# A nanobody against a pyridoxamine 5'-phosphate oxidase domain protein

The binder covers a surface where short strands and their adjoining loops lie beside a glycine-rich helical stretch, mixing hydrophobic side chains, exposed backbone and a few charges. The target is a pyridoxamine 5'-phosphate oxidase N-terminal domain-containing protein from the Terrabacteria group, possibly one domain of it. All structures and binding outcomes here come from computation, and none is measured.

Target sequence: MIDPTKPKDAHAEERLRTDQIAWIGTVRPDGRPHLVPIWFLWEGESVLFFSKEDQKIRNLTHNPRATLSLDDTKFGGDVVLMEAEAELLARPSAEVVPPAYFEKYAAGIEGLGMTPEEMTATYRQAVRLRPTRFVSW

Starting nanobody, 118 residues: EVQLQESGGGLVQAGGSLRLSCAASGSKLSFFNVGWYRQAPGKQREVVAVITSGGSINYVDSVKGRFTISRDNAKNTVYLQMNSLKPEDTAVYYCNVRFVPLGLLEEWGKGTLVTVSS

A model of the two together, with the target as the first chain:
Amino acid sequence: MIDPTKPKDAHAEERLRTDQIAWIGTVRPDGRPHLVPIWFLWEGESVLFFSKEDQKIRNLTHNPRATLSLDDTKFGGDVVLMEAEAELLARPSAEVVPPAYFEKYAAGIEGLGMTPEEMTATYRQAVRLRPTRFVSW
Amino acid sequence: EVQLQESGGGLVQAGGSLRLSCAASGSKLSFFNVGWYRQAPGKQREVVAVITSGGSINYVDSVKGRFTISRDNAKNTVYLQMNSLKPEDTAVYYCNVRFVPLGLLEEWGKGTLVTVSS
């Protein structure tokens, strides 16, 4: 797991706090991989994201195993990866979203033409990813 | 809420030019992938040109070299310059925006008719 006393892990955690886009890998029921971008919030021990009830959510309903990678790899030299177990939260996004999520994505939500309330109503499924393995370089 | 308004369609003779505009309100087009699609009578709607939020541009082969997509973020508008028009370009042209992170968010304009006479 992340050890903030190690410089490499401290850098990875700072990137988890500030980077805007990650890619989530999930597995379809027939075994085919699925890879799509998400917005996300690093909560110190887990990742929180919100979604429509689309393919990635259907995949996670059948198989909670996921991978996540930050989008920007700096030519492959600065990578943050995790393997994780997903929890599809029963409470809707509006009841779960912390203020830090809105702070992180204020410009993006406004750019989409939404209020924070409209955003959580549109992306109603909350998901928490709990890392089981962490890799960075 | 994104609202899209196309304009610039009309009747033009073969070999002529038209410029289509897609003005957006309620959102910033720079966050979206923006595309022009067209639908001729009796045919399925097809992609014509796409400009991504990152600025990458793609065209269907039949319009390459004749059509140019561009974006003006200050005016929140995307354009399709159509040159060397052919009768087979006759269609209703639609503007489309797509945002994928979190799940697909997509909106369509109402369309603008382009008629190319021989």

Numbering runs sequentially along each chain, without an antibody scheme. Initially, the binder's CDR3 lies across target Ile21, Pro37, Trp39 and Tyr123, while CDR1 covers the target from Ala107 to Leu112. Each mutant is built on the running best and compared with it, beginning with the starting nanobody.

## CDR3 between Trp39 and Lys56

F99L/L102E sharply decreases predicted affinity. Binder Phe99 originally rests on target Trp39 and Leu112, and binder Leu102 on target Trp39, Met119 and Tyr123. The mutant has no reliable placement, so its contacts are unknown. A charge in hydrophobic surroundings is a plausible cost, as is the lost ring.

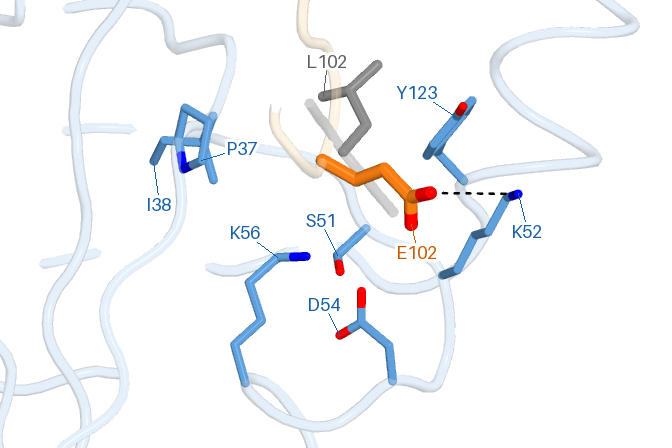
L102E near target Ser51, Lys52 and Tyr123, with the old side chain gray, the new one orange and target residues blue. In every panel, a dashed line is a polar contact in that particular model; the text follows the consensus of the predictions, so the two can differ.

F99Y/G103A is expected to hurt badly, and again the model cannot place the binder with confidence. Binder Gly103 only grazes target Lys52, Asp54, Lys56 and Tyr123. Alanine restricts the backbone while offering these polar neighbors no partner, which may contribute.

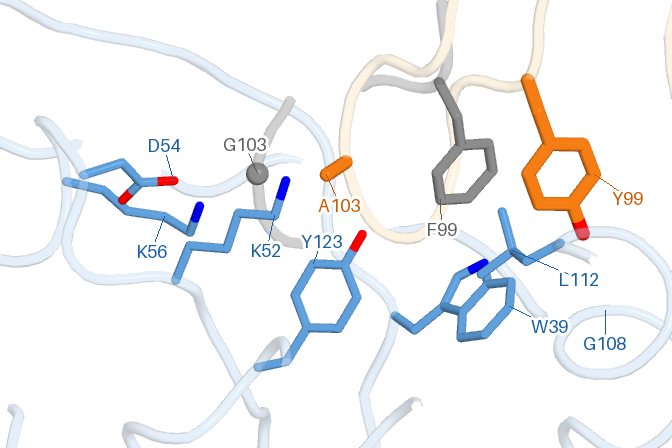
F99Y/G103A with target Trp39, Lys52, Lys56 and Tyr123.

F99Y/G103D increases predicted affinity and becomes the running best. Binder Tyr99 keeps the ring's contacts and adds a hydrogen bond to target Trp39. Binder Asp103 forms a salt bridge with target Lys56, hydrogen bonds to Ser51 and the Lys52 backbone, and lies against Lys52 and Tyr123, although the like-charged Asp54 is close.

Nearby, binder Leu102 and Leu104 lose backbone bonds to target Lys52, Leu102 gains one to Tyr123, and binder Phe31 and Leu105 reach target Leu112. This mutant differs from the previous one only at 103, so aspartate clearly outperforms alanine there. The tyrosine's own contribution remains unknown.

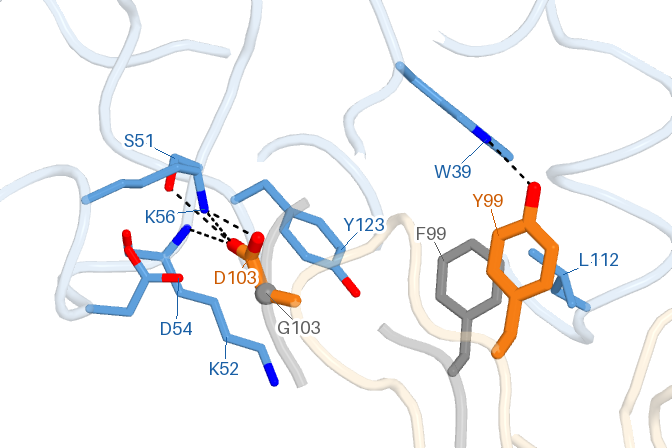
F99Y/G103D with target Trp39, Ser51, Lys52, Asp54 and Lys56.

## CDR1 and CDR3 around Leu112

G26K/L102G is predicted to destabilize the complex severely, leaving its geometry uncertain. Binder Gly26 in CDR1 only skims target Gly113, whereas binder Leu102 sits against target Trp39 and Tyr123. Removing the leucine side chain seems the likelier cause, though the two replacements are not separated.

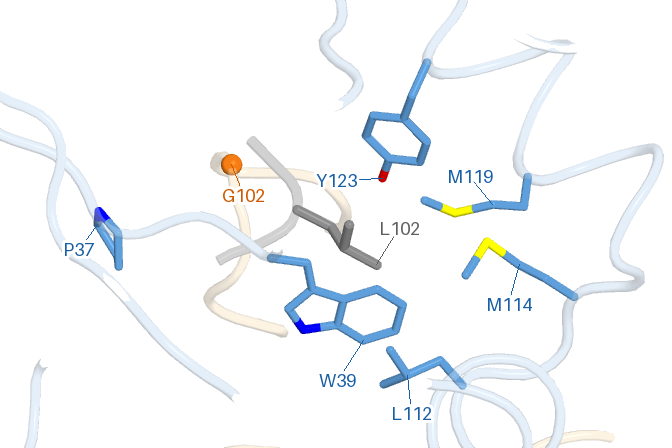
L102G, laid onto the earlier design's pose, with target Trp39, Met119 and Tyr123.

Y99L/L105V is far inferior by the score and yields no dependable binding mode. Leucine cannot supply binder Tyr99's ring or its hydrogen bond to target Trp39. Valine also shortens binder Leu105, so both replacements may loosen the cover over target Leu112.

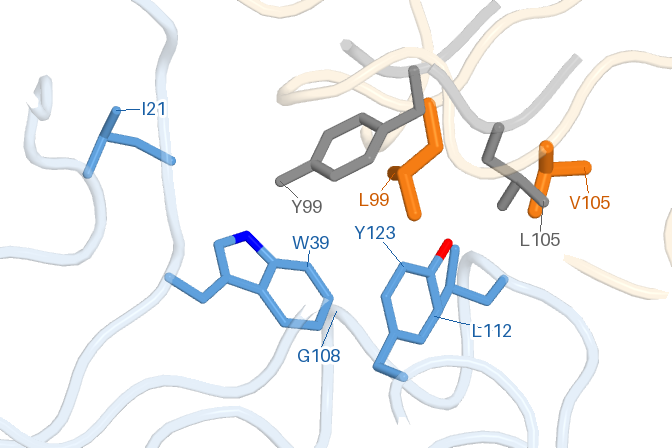
Y99L/L105V with target Trp39, Leu112 and Tyr123.

K28T/L105I leaves predicted affinity essentially unchanged and is not carried forward. Binder Thr28, like the lysine, touches target Gly111 and bonds to it backbone to backbone, an interaction that needs no lysine charge. Binder Ile105 preserves the hydrophobic contact with target Leu112, while binder Ser27 loses its own.

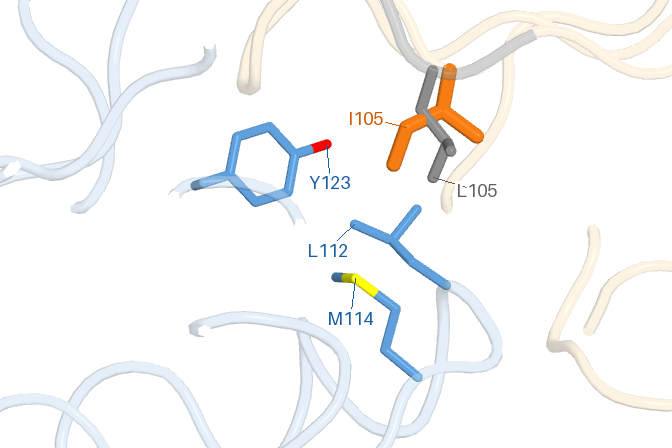
L105I with target Leu112, Met114 and Tyr123.

With G26L/Y99L, predicted affinity decreases steeply and the binder's position becomes unreliable. Leucine adds bulk at binder position 26, beside target Gly113. Leu99 has now fared poorly with three different partners, which suggests that target Trp39 and Leu112 prefer an aromatic neighbor.

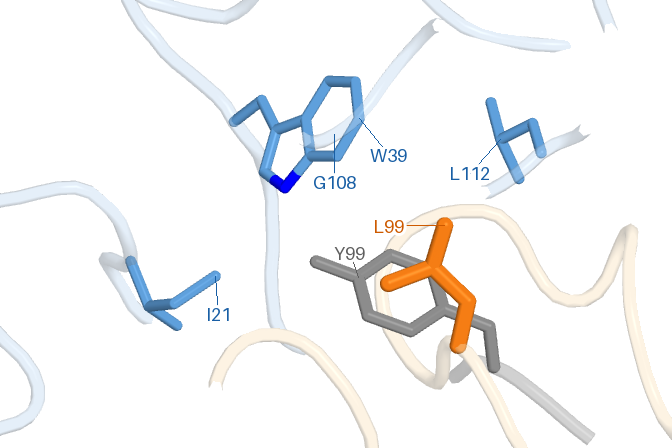
Y99L with target Ile21, Trp39 and Leu112.

Y99V/L105I is expected to hurt greatly, with no trustworthy arrangement of the two chains. Since Ile105 was tolerated alongside K28T, suspicion falls on binder Val99. It is probably too short to span target Trp39 and Leu112, and it lacks the tyrosine's hydroxyl.

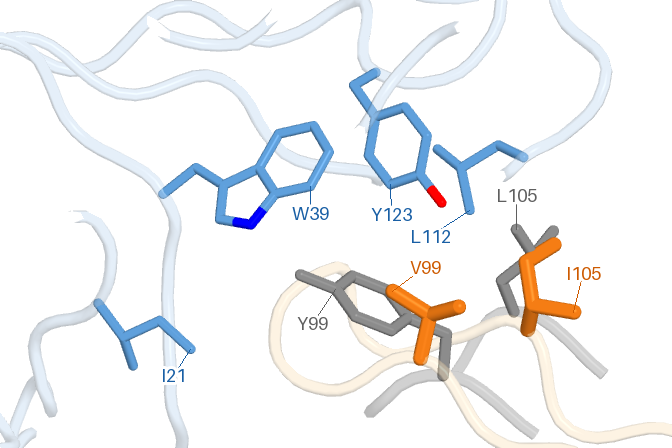
Y99V/L105I with target Trp39, Leu112 and Tyr123.

## The Lys56 patch and Tyr123

G26R/D103N is plainly inferior by the score. Binder Arg26 gains a salt bridge to target Glu118 and lies against Gly113, hydrogen bonding to its backbone. Binder Asn103 stays against target Lys52 and Tyr123 and now bonds to Asp54, but gives up the Lys56 salt bridge and the bonds to Ser51 and Lys52. The carboxylate's network may be worth more than these gains, though the arginine could carry a cost of its own.

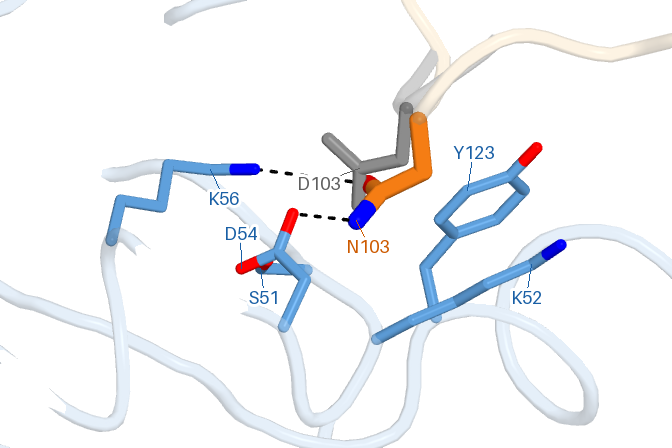
D103N with target Ser51, Lys52, Asp54 and Lys56.

F31L/L102Y is predicted to destabilize the complex heavily, and no convincing fit emerges. Binder Phe31 covers target Ala107, Gly108, Gly111 and Leu112, and leucine offers less flat surface. At binder position 102, tyrosine may crowd target Trp39 and Tyr123. Either replacement could be responsible.

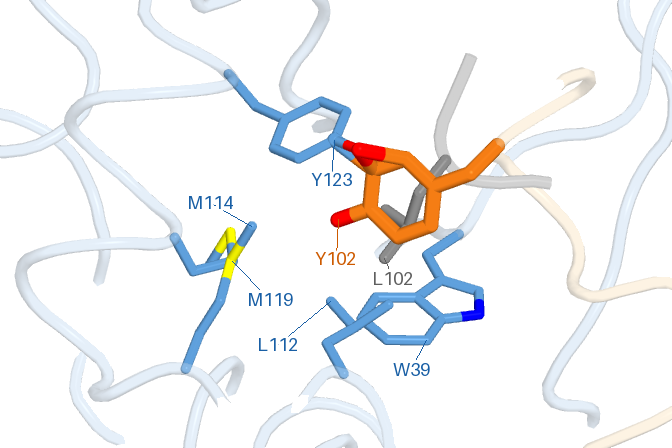
L102Y with target Trp39, Met119 and Tyr123.

## CDR1 along the glycine-rich helix

F31V/F32S brings a large decrease in predicted affinity, and the new contacts cannot be read reliably. Both binder rings touch target Leu112 in the running best. A small valine and a polar serine would presumably leave much of that leucine and the neighboring helix uncovered.

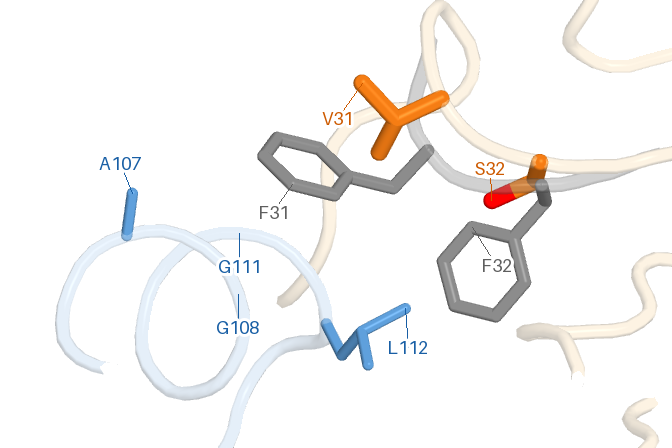
F31V/F32S, laid onto the earlier design's pose, with target Ala107, Gly108, Gly111 and Leu112.

G26N/S27G is expected to help and becomes the running best. Binder Asn26 brushes target Gly113 as lightly as the glycine did. Binder Gly27 trades the serine's contact with target Leu112 for faint ones with Glu110, Gly111 and Gly113. These contacts do not explain the gain; moving the glycine may let the loop bend more comfortably.

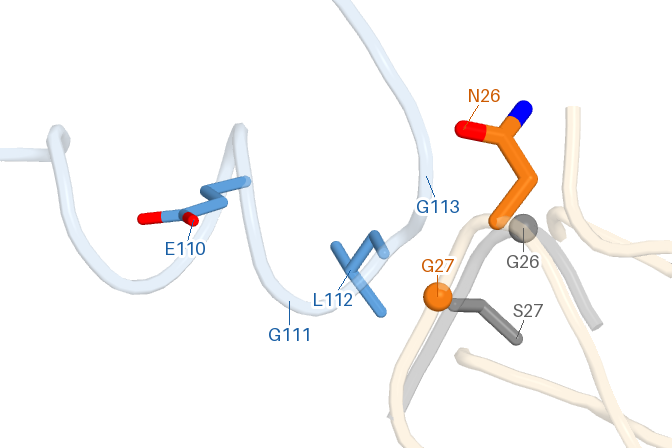
G26N/S27G with target Glu110, Gly111, Leu112 and Gly113.

F31W/G54S is superior by the score, and both replacements are carried forward. Binder Trp31 meets the same target residues as the phenylalanine: Ala107, Gly108, Gly111 and Leu112. Glycines leave the helix backbone exposed, which could suit a broader ring. Binder position 54, in CDR2, makes no lasting target contact before or after, although an indirect effect cannot be excluded.

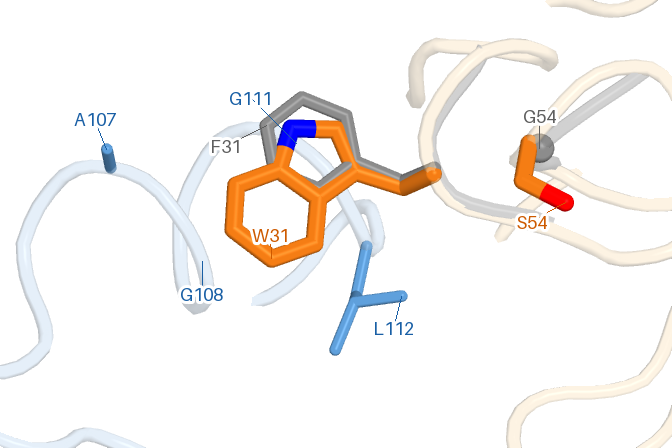
F31W/G54S with target Ala107, Gly108, Gly111 and Leu112.

## Tyr123 and the Gly111 backbone

L102I/L105T is predicted to destabilize the complex markedly. Binder Ile102 retains the leucine's contacts with target Trp39 and Tyr123, including the backbone hydrogen bond. Binder Thr105 bonds to target Tyr123 but leaves Leu112, and binder Trp31 also loses touch with Leu112. Uncovering that leucine may be the cost, though isoleucine's different branching could matter too.

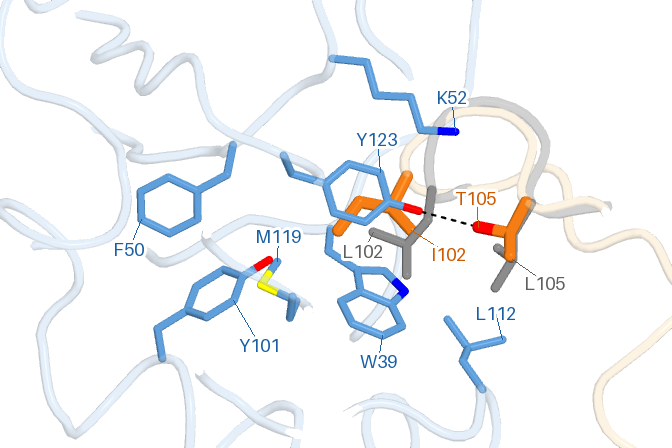
L102I/L105T with target Trp39, Leu112, Met119 and Tyr123.

G27T/K28F is far inferior by the score. Binder Thr27 replaces glycine's faint contacts with a hydrogen bond to the target Gly111 backbone, and binder Phe28 keeps the lysine's contact and backbone bond with Gly111. The contacts leave the drop unexplained. A branched side chain may strain the loop, or the phenylalanine may be too exposed.

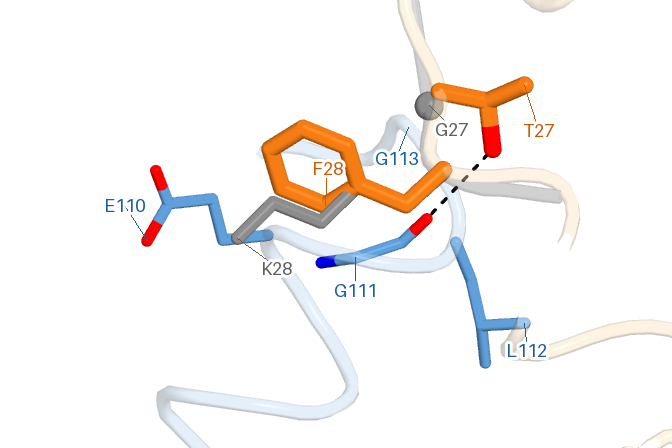
G27T/K28F with target Glu110, Gly111, Leu112 and Gly113.

## The resulting complex

The overall best carries G26N/S27G/F31W/G54S/F99Y/G103D. Its predicted affinity is far higher than that of the starting nanobody, and its interface is modelled with confidence.

Final sequence: EVQLQESGGGLVQAGGSLRLSCAASNGKLSWFNVGWYRQAPGKQREVVAVITSSGSINYVDSVKGRFTISRDNAKNTVYLQMNSLKPEDTAVYYCNVRYVPLDLLEEWGKGTLVTVSS

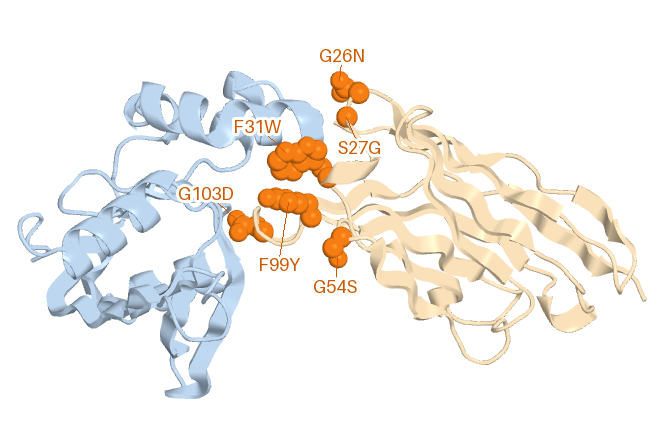
The whole final complex, with the target pale blue, the binder pale orange and side chains that differ from the start as orange spheres.

## What the target wants from a binder

The predictions favor hydrophobic cover over target Trp39 and Leu112. This comes from an aromatic residue at binder position 99, leucine at 102, leucine or isoleucine at 105 and phenylalanine at 32, with a broad ring such as tryptophan at 31 against the helix. Binder Val100 and Pro101 extend the cover to target Pro37 and Ile21, but were never varied.

At the polar patch, the predictions favor aspartate at binder position 103, facing target Ser51, Lys52 and Lys56. Binder Glu1 and Lys28 bond through their backbones to target Gly113 and Gly111, and the best design has asparagine and glycine at 26 and 27.

Replacements to avoid, with the caution that all were tried in pairs, include aliphatic residues at 99, smaller side chains at 31 and 32, alanine or asparagine at 103, threonine at 105, the Thr27 and Phe28 pair, and every tested departure from Leu102. An added hydrogen bond or salt bridge does not by itself ensure higher predicted affinity.